# Mutating a minibinder against an Erysipelotrichaceae peptidase-domain protein

The target was the peptidase S24/S26A/S26B/S26C domain-containing protein from an Erysipelotrichaceae bacterium.

Target sequence: MPESSFEEIIERDGKLVYTNRGFSMYPLIRQHRDLLVISKKPKERLKKYDVVLFKRNNKYILHRIIAVNENSYDTTGDHNWWKEKDVRDEEIIGVLTSLVRDGKEISTDDPKYHMYVRAWYGICYPARNVIMKTRSQVKKLLKR

Starting binder: MDYDDYNYFYNSYFDLEQIREAFRVNRRELRRYLRRVRRNGLSDGSARVLREIILFYRQLAALAQAAQQ

Folding the sequences together gives this model.
């Protein structure tokens, strides 16, 4: 096996089981808490709110789709207020399908998982973005 | 790109710290899985969870083999 990339593992085994590092998918995903199951990307178009592992600038990023474009996707971290534009299919190497937490599997098909997504992107994410925008404007005023 | 705003996987065989943390997480989840099976029986423990835990160990072996090349 000439390479040791996450791409090769997903191609060989159909999925990757690993843990994440970083803060951008807080609160659902905290670093070093869960095993994340990243499955090979299906042939069908991915859907809004799917979490994808994609490679950009030699980095493997695990973020959520927030827009489905004609030939690409826009993504964001659940904790981020900005997004990655035009993530193409060839950049996406896998899709989060479940996580193992407290010895139990939580599937992305689980109704409780969907409730989290709806609550977060319906209320919490917009409210957080307003707060971040306000803090930025106050910061500008204080520098005057 | 701001690294502080990203949740990411490093190239696992170049990042020993991340591999150590992945091992710790997997051991913890195995222990928790076995505790659930002991308390509630196999139906609560789902065979998929055990398969995911085992798959992680197999993938680590592949990563270790690749690192020796």

Every structure and binding effect described here, however plausible, was computed rather than measured.

## The binder's N-terminal loop

The first mutant changed F to Y at position 9. Binder F9 lay in a largely hydrophobic patch that included target F6, Y18, L53 and L62. Predicted binding was on par with that of the baseline, the starting design. The tyrosine held no lasting contact, but binder F56 and L60 reached target T19 and Y18, perhaps compensating. The baseline stayed.

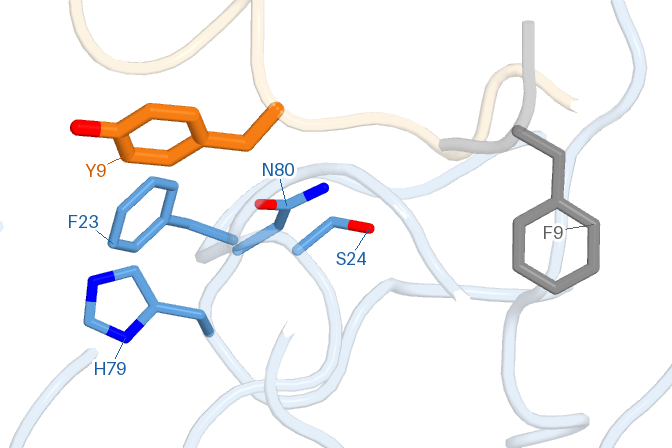
F to Y at position 9, with the old binder overlaid on the new pose, showing the old side chain in gray, the new in orange, and target F23, S24, H79 and N80 in blue. Dashes in these pictures mark polar contacts in a single prediction; a bond that most other predictions lack is treated as absent in the text.

Next came Y to D at position 8, where the binder's backbone hydrogen-bonded to that of target R21. The mutation did not alter the predicted association and was not kept. The aspartate only grazed target R21 and K59 to I61, so the old bond seemed dispensable.

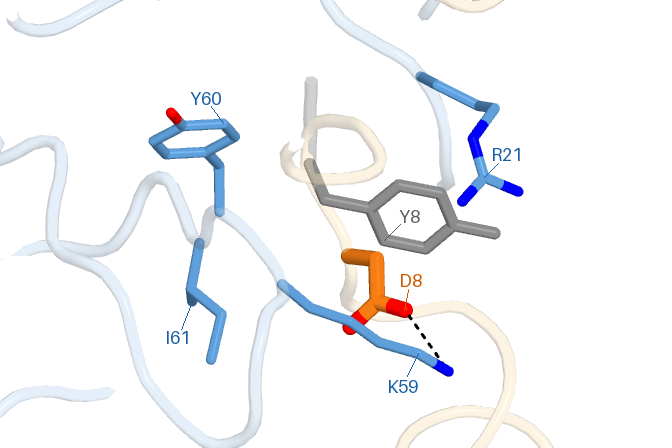
Y to D at position 8, with target R21, K59, Y60 and I61.

## Helix 1 and its surroundings

The binder was then changed by Y to H at position 13, which had no stable contact, and E to D at position 21, which rested against target H32. No net effect on binding was predicted, and neither was kept. The histidine brushed target E3, while the aspartate hydrogen-bonded to target H32 and formed a salt bridge with target R21. Water competes for such bonds, which may have limited their value.

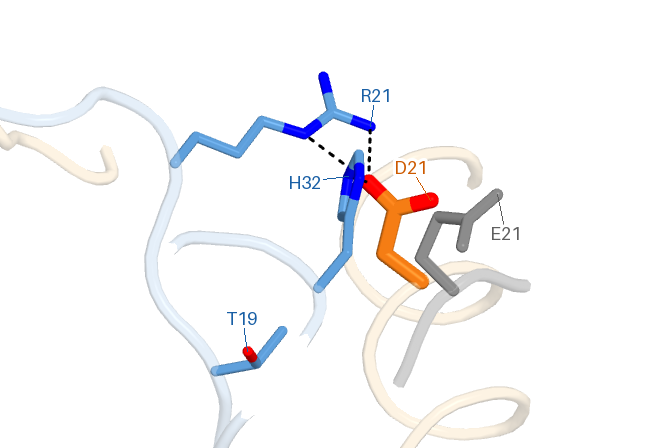
E to D at position 21, with target T19, R21 and H32.

Another mutant combined Q to F at position 18 with R to Y at position 32. The glutamine had hydrogen-bonded to the backbone of target T19, and the arginine had paired with target D102. The modelled binder was no more or less sticky, so the baseline stood. The new rings met target Y18 and D102 respectively, possibly offsetting the lost polar bonds.

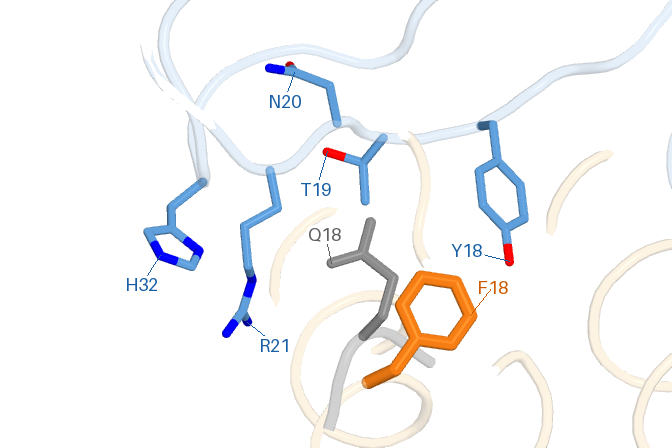
Q to F at position 18, with target Y18 to R21 and H32.

D to L at position 5 was paired with A to Y at position 22. The aspartate had skimmed target S24, N80 and W82, and the alanine sat against target Y18. This mutant was predicted to bind far worse and was dropped. It could not be placed reliably. The tyrosine may have been too bulky, but either mutation could have been responsible.

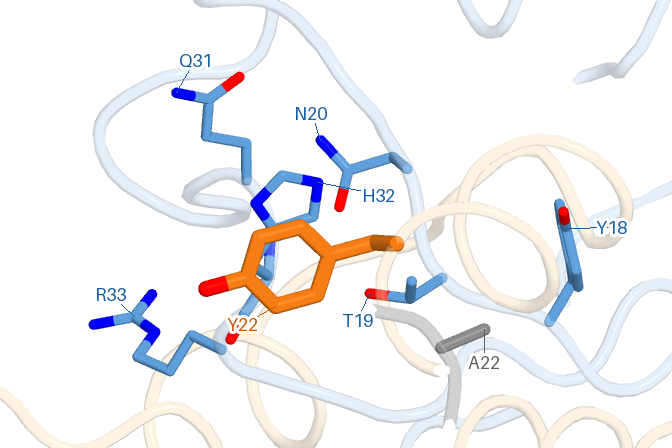
A to Y at position 22, overlaid on the earlier pose, with target Y18, T19 and H32.

E to L at position 21, beside target H32, came with L to F at position 63, beside target I9. The mutant tied with the baseline on predicted affinity and was set aside. Both contacts survived, and the phenylalanine also reached target F6 and L16, apparently adding little.

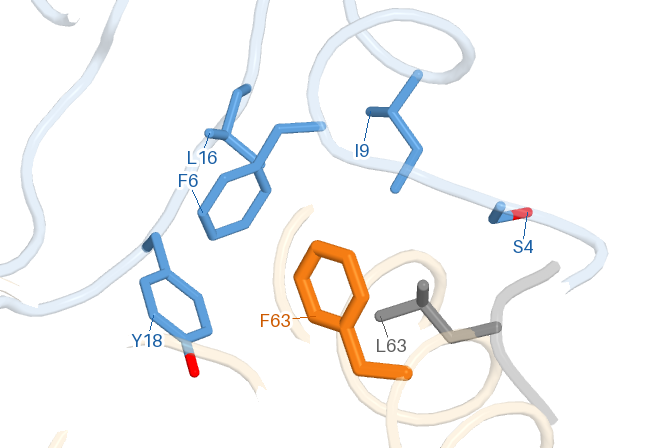
L to F at position 63, with target F6, I9, L16 and Y18.

E to A at position 29 removed a side chain that touched target L35, V100 and R101 and hydrogen-bonded to the backbone of target D102 and G103. Predicted binding was better than the baseline's, and this mutant became the new baseline. The alanine touched only target L35. Removing a charge from partly hydrophobic surroundings near acidic target D102 plausibly outweighed the lost bonds.

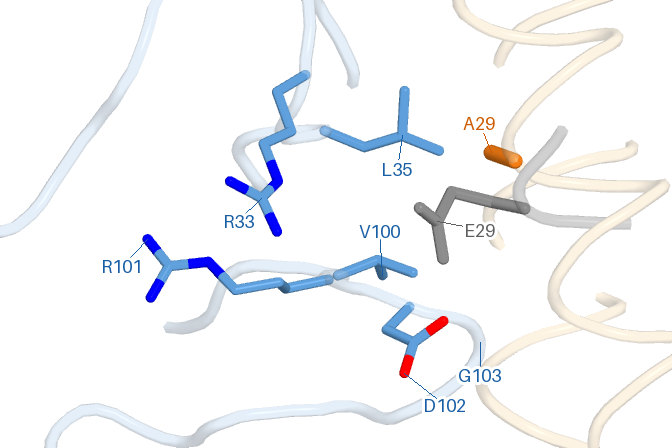
E to A at position 29, with target L35 and V100 to G103.

## The loop and both helices

S to L at position 12 replaced a loop residue with no persistent target contact. It greatly weakened the predicted association and was discarded. No dependable pose emerged, so contacts could not explain why; perhaps this loop, as it stood, could not accommodate leucine.

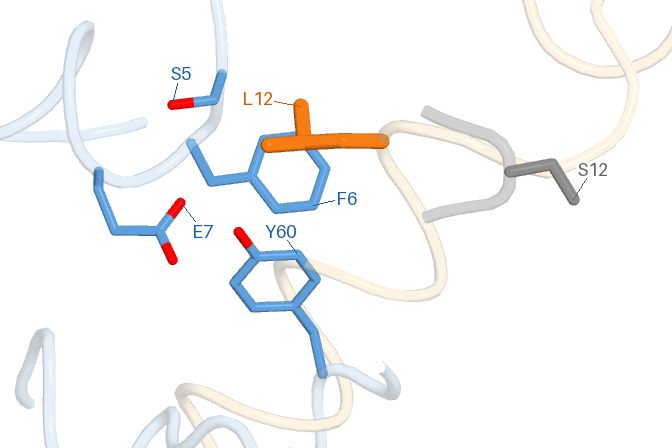
S to L at position 12, overlaid on the earlier pose, with target S5, F6, E7 and Y60.

Helix 2 received F to Y at position 56 and Q to D at position 59. The phenylalanine covered target V17, Y18 and L35, while the glutamine hydrogen-bonded to target D13 and the backbone of target K15 and V17. Severe impairment was predicted, and both were dropped. The pose was uncertain. Aspartate lacks glutamine's donor group and could repel target D13, though its effect was not isolated.

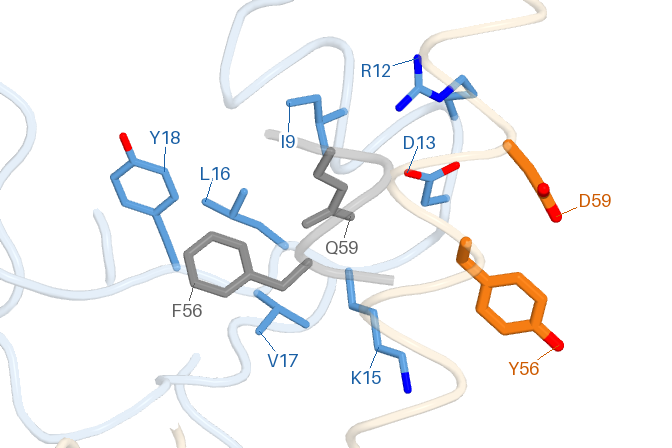
Q to D at position 59 and F to Y at position 56, overlaid on the earlier pose, with target D13, K15, V17 and Y18.

D to L at position 5 returned, now with V to T at position 25. The aspartate lightly touched target G22 to S24, and the valine lay against target T19 and H32. The pair made the modelled binder far less sticky and was rejected. Again no reliable pose was found. Suspicion fell on the recurring leucine, although it was never tested alone.

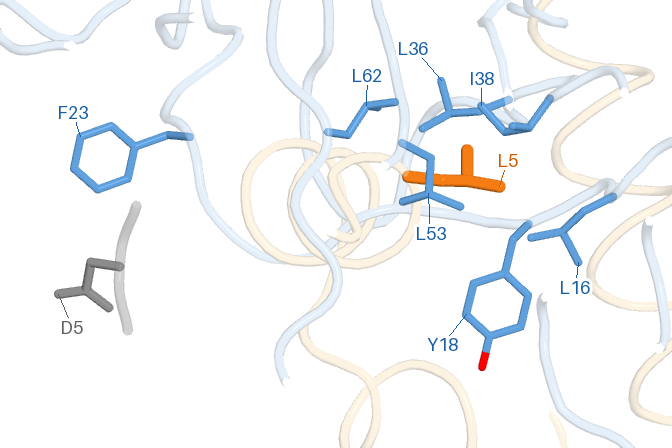
D to L at position 5, overlaid on the earlier pose, with target Y18, F23, L53 and L62.

N to D at position 11 altered a residue that grazed target N58 and Y60. This mutant was expected to bind about the same and was not kept. The aspartate only brushed target N58, probably too peripheral a contact to matter.

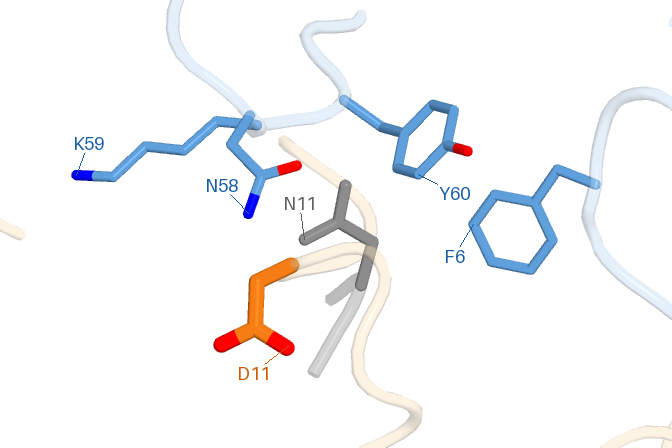
N to D at position 11, with target F6, N58, K59 and Y60.

R to A at position 36 accompanied Q to F at position 59. The arginine had hydrogen-bonded to the backbone of target D102, and the glutamine to target D13, K15 and V17. The mutant lost heavily on predicted affinity and was dropped. Its placement was unresolved. Neither replacement side chain could hydrogen-bond, so either loss might have been costly.

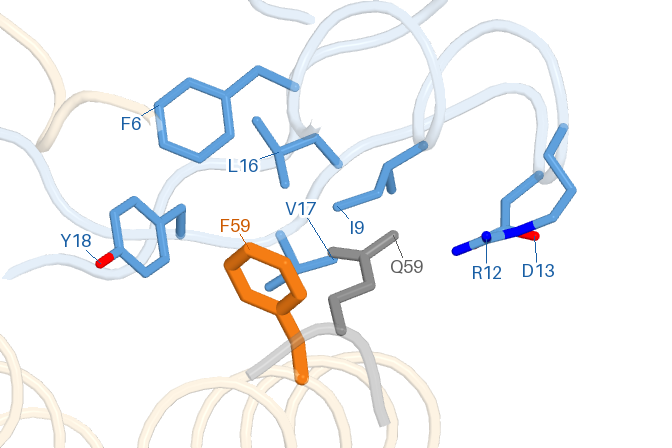
Q to F at position 59, with target I9, D13, L16 and V17.

Y to L at position 33, which skimmed target G103, came with F to H at position 56, over target V17, Y18 and L35. Predicted binding matched that of the baseline, which stayed. The leucine settled against target G103 and the histidine kept the phenylalanine's partners, suggesting that this site tolerated some polarity.

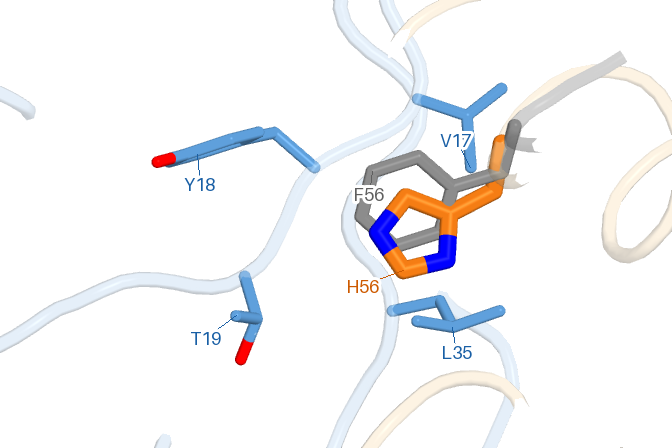
F to H at position 56, with target V17, Y18, T19 and L35.

E to R at position 21 reversed the charge beside target H32. It left the predicted association unchanged and was not adopted. The arginine lost that contact and approached the like-charged target R21, so this position seemed to contribute little.

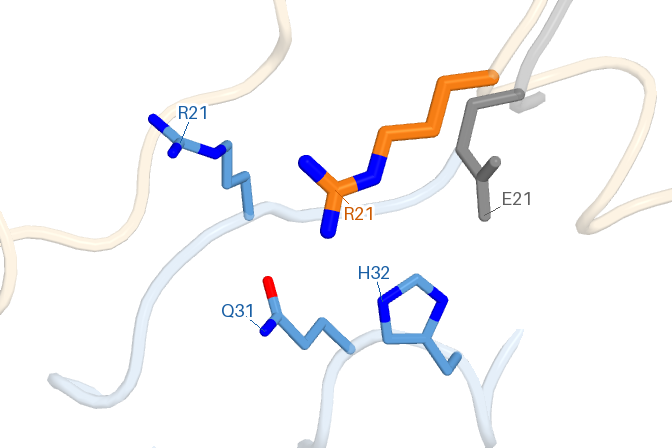
E to R at position 21, with target R21, Q31 and H32.

The binder next took F to L at position 56, over target V17, Y18 and L35, and L to Q at position 63, against target F6 and I9. A large impairment was predicted, and the pair was discarded. No trustworthy pose resulted. Polar glutamine may have suited its hydrophobic neighbours poorly, but the mutations were not separated.

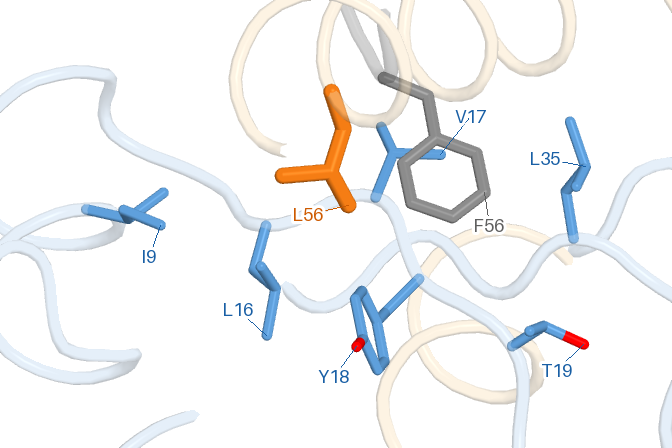
F to L at position 56, overlaid on the earlier pose, with target V17, Y18 and L35.

Y to V at position 6 removed a ring that in this baseline leaned on target W82. It rendered the modelled binder much less sticky and was rejected. The valine found no lasting partner, and helix 1 lost contacts with target T19, H32 and L35. The ring may have steadied the whole pose.

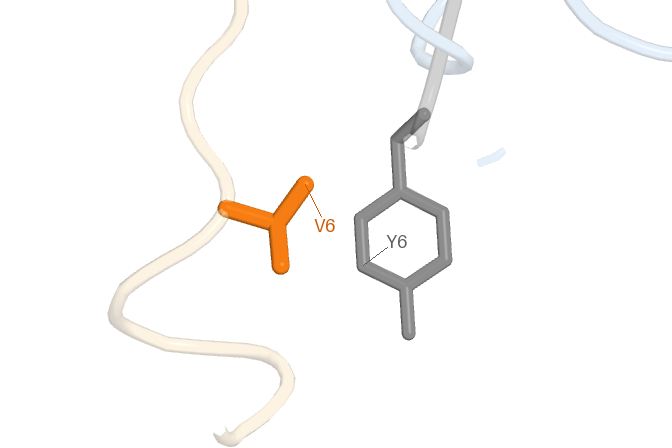
Y to V at position 6, with the old binder overlaid on the new pose and no target residue near enough to draw.

## Helix 2 and the loop

V to D at position 49 altered a residue lying against target G103, K104 and E105. This mutant was predicted to bind worse and was dropped. The aspartate hydrogen-bonded to the backbone of target E105, but binder R48 lost its salt bridge to that residue. A new negative charge probably disturbed the pairing.

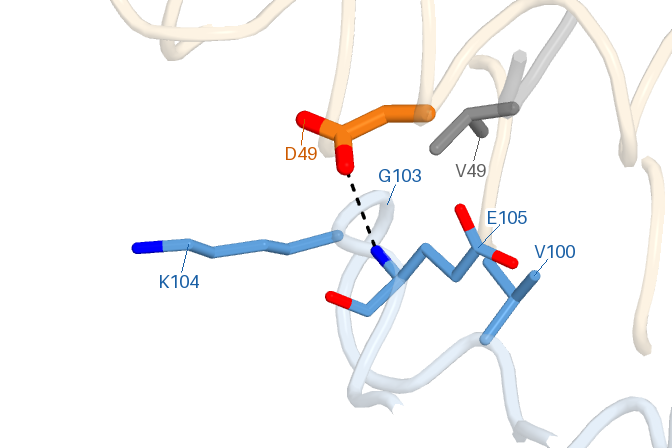
V to D at position 49, with target V100, G103, K104 and E105.

F to A at position 56, over target V17, Y18 and L35, was combined with A to D at position 62, which grazed target R12. The mutant won on predicted affinity and became the baseline. The alanine touched only target V17, the aspartate formed a salt bridge with target R12, and binder Q18 engaged target Y18 and T19. The bridge, the freed space or both may have helped.

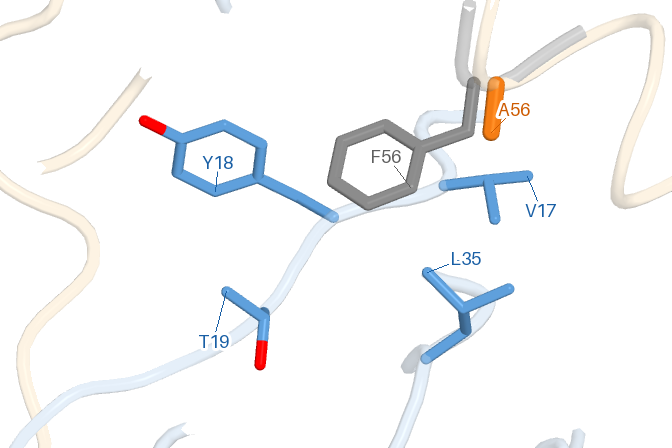
F to A at position 56, with target V17, Y18, T19 and L35.

N to G at position 7 was paired with S to L at position 12. The asparagine touched target M25 and made backbone hydrogen bonds with target S24 and L62; the serine brushed target S4. Predicted binding was better than the baseline's, and both were kept. The pose shifted: the leucine met target F6, Y18, L53 and L62, the patch binder F9 had originally filled. Binder G7 bonded to the backbone of target F23 and S24, while binder Y8 and F9 reached target F23 and W82 respectively. Glycine's flexibility may have let the loop accommodate the previously harmful leucine, although the baseline had also changed since then.

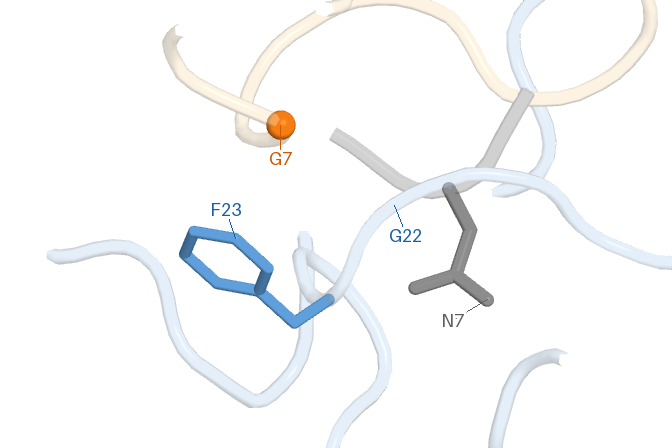
N to G at position 7, with the old binder overlaid on the new pose, beside target G22 and F23.

## The whole interface

That mutant was the best overall, with a confidently modelled interface and far better predicted binding than the start. It carried G7, L12, A29, A56 and D62.

Final binder: MDYDDYGYFYNLYFDLEQIREAFRVNRRALRRYLRRVRRNGLSDGSARVLREIILAYRQLADLAQAAQQ

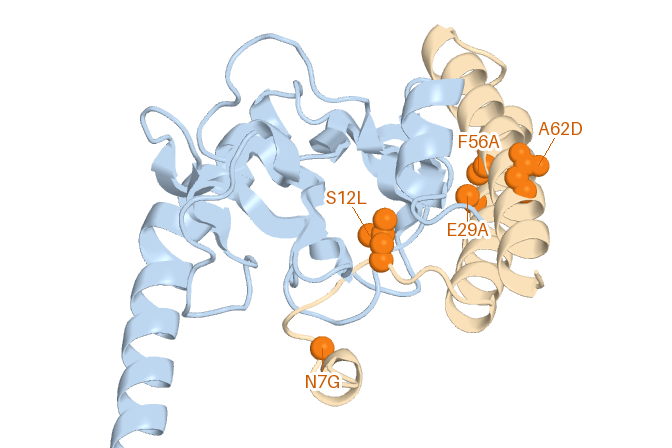
The final complex, with the target pale blue, the binder pale orange and the mutated side chains as orange spheres.

In the binder's loop, the predictions favored leucine at position 12 together with glycine at 7, filling the patch around target F6, Y18, L53 and L62. That arrangement placed aromatics at binder positions 8 and 9 against target W82 and let binder N11 hydrogen-bond to target N20 and S24. On the helices, they favored alanine at 29 and the pairing of alanine at 56 with aspartate at 62, opposite target R12. They also supported retaining binder Q59 for its hydrogen bonds and a hydrophobic residue at 63 against target F6 and I9, though neither was tested alone.

The predictions argued against acid at binder position 29 or 49, valine in place of binder Y6, and leucine at 12 in an otherwise unchanged loop. Leucine at 5 and tyrosine at 22 remained suspect, while position 21 accepted varied chemistry.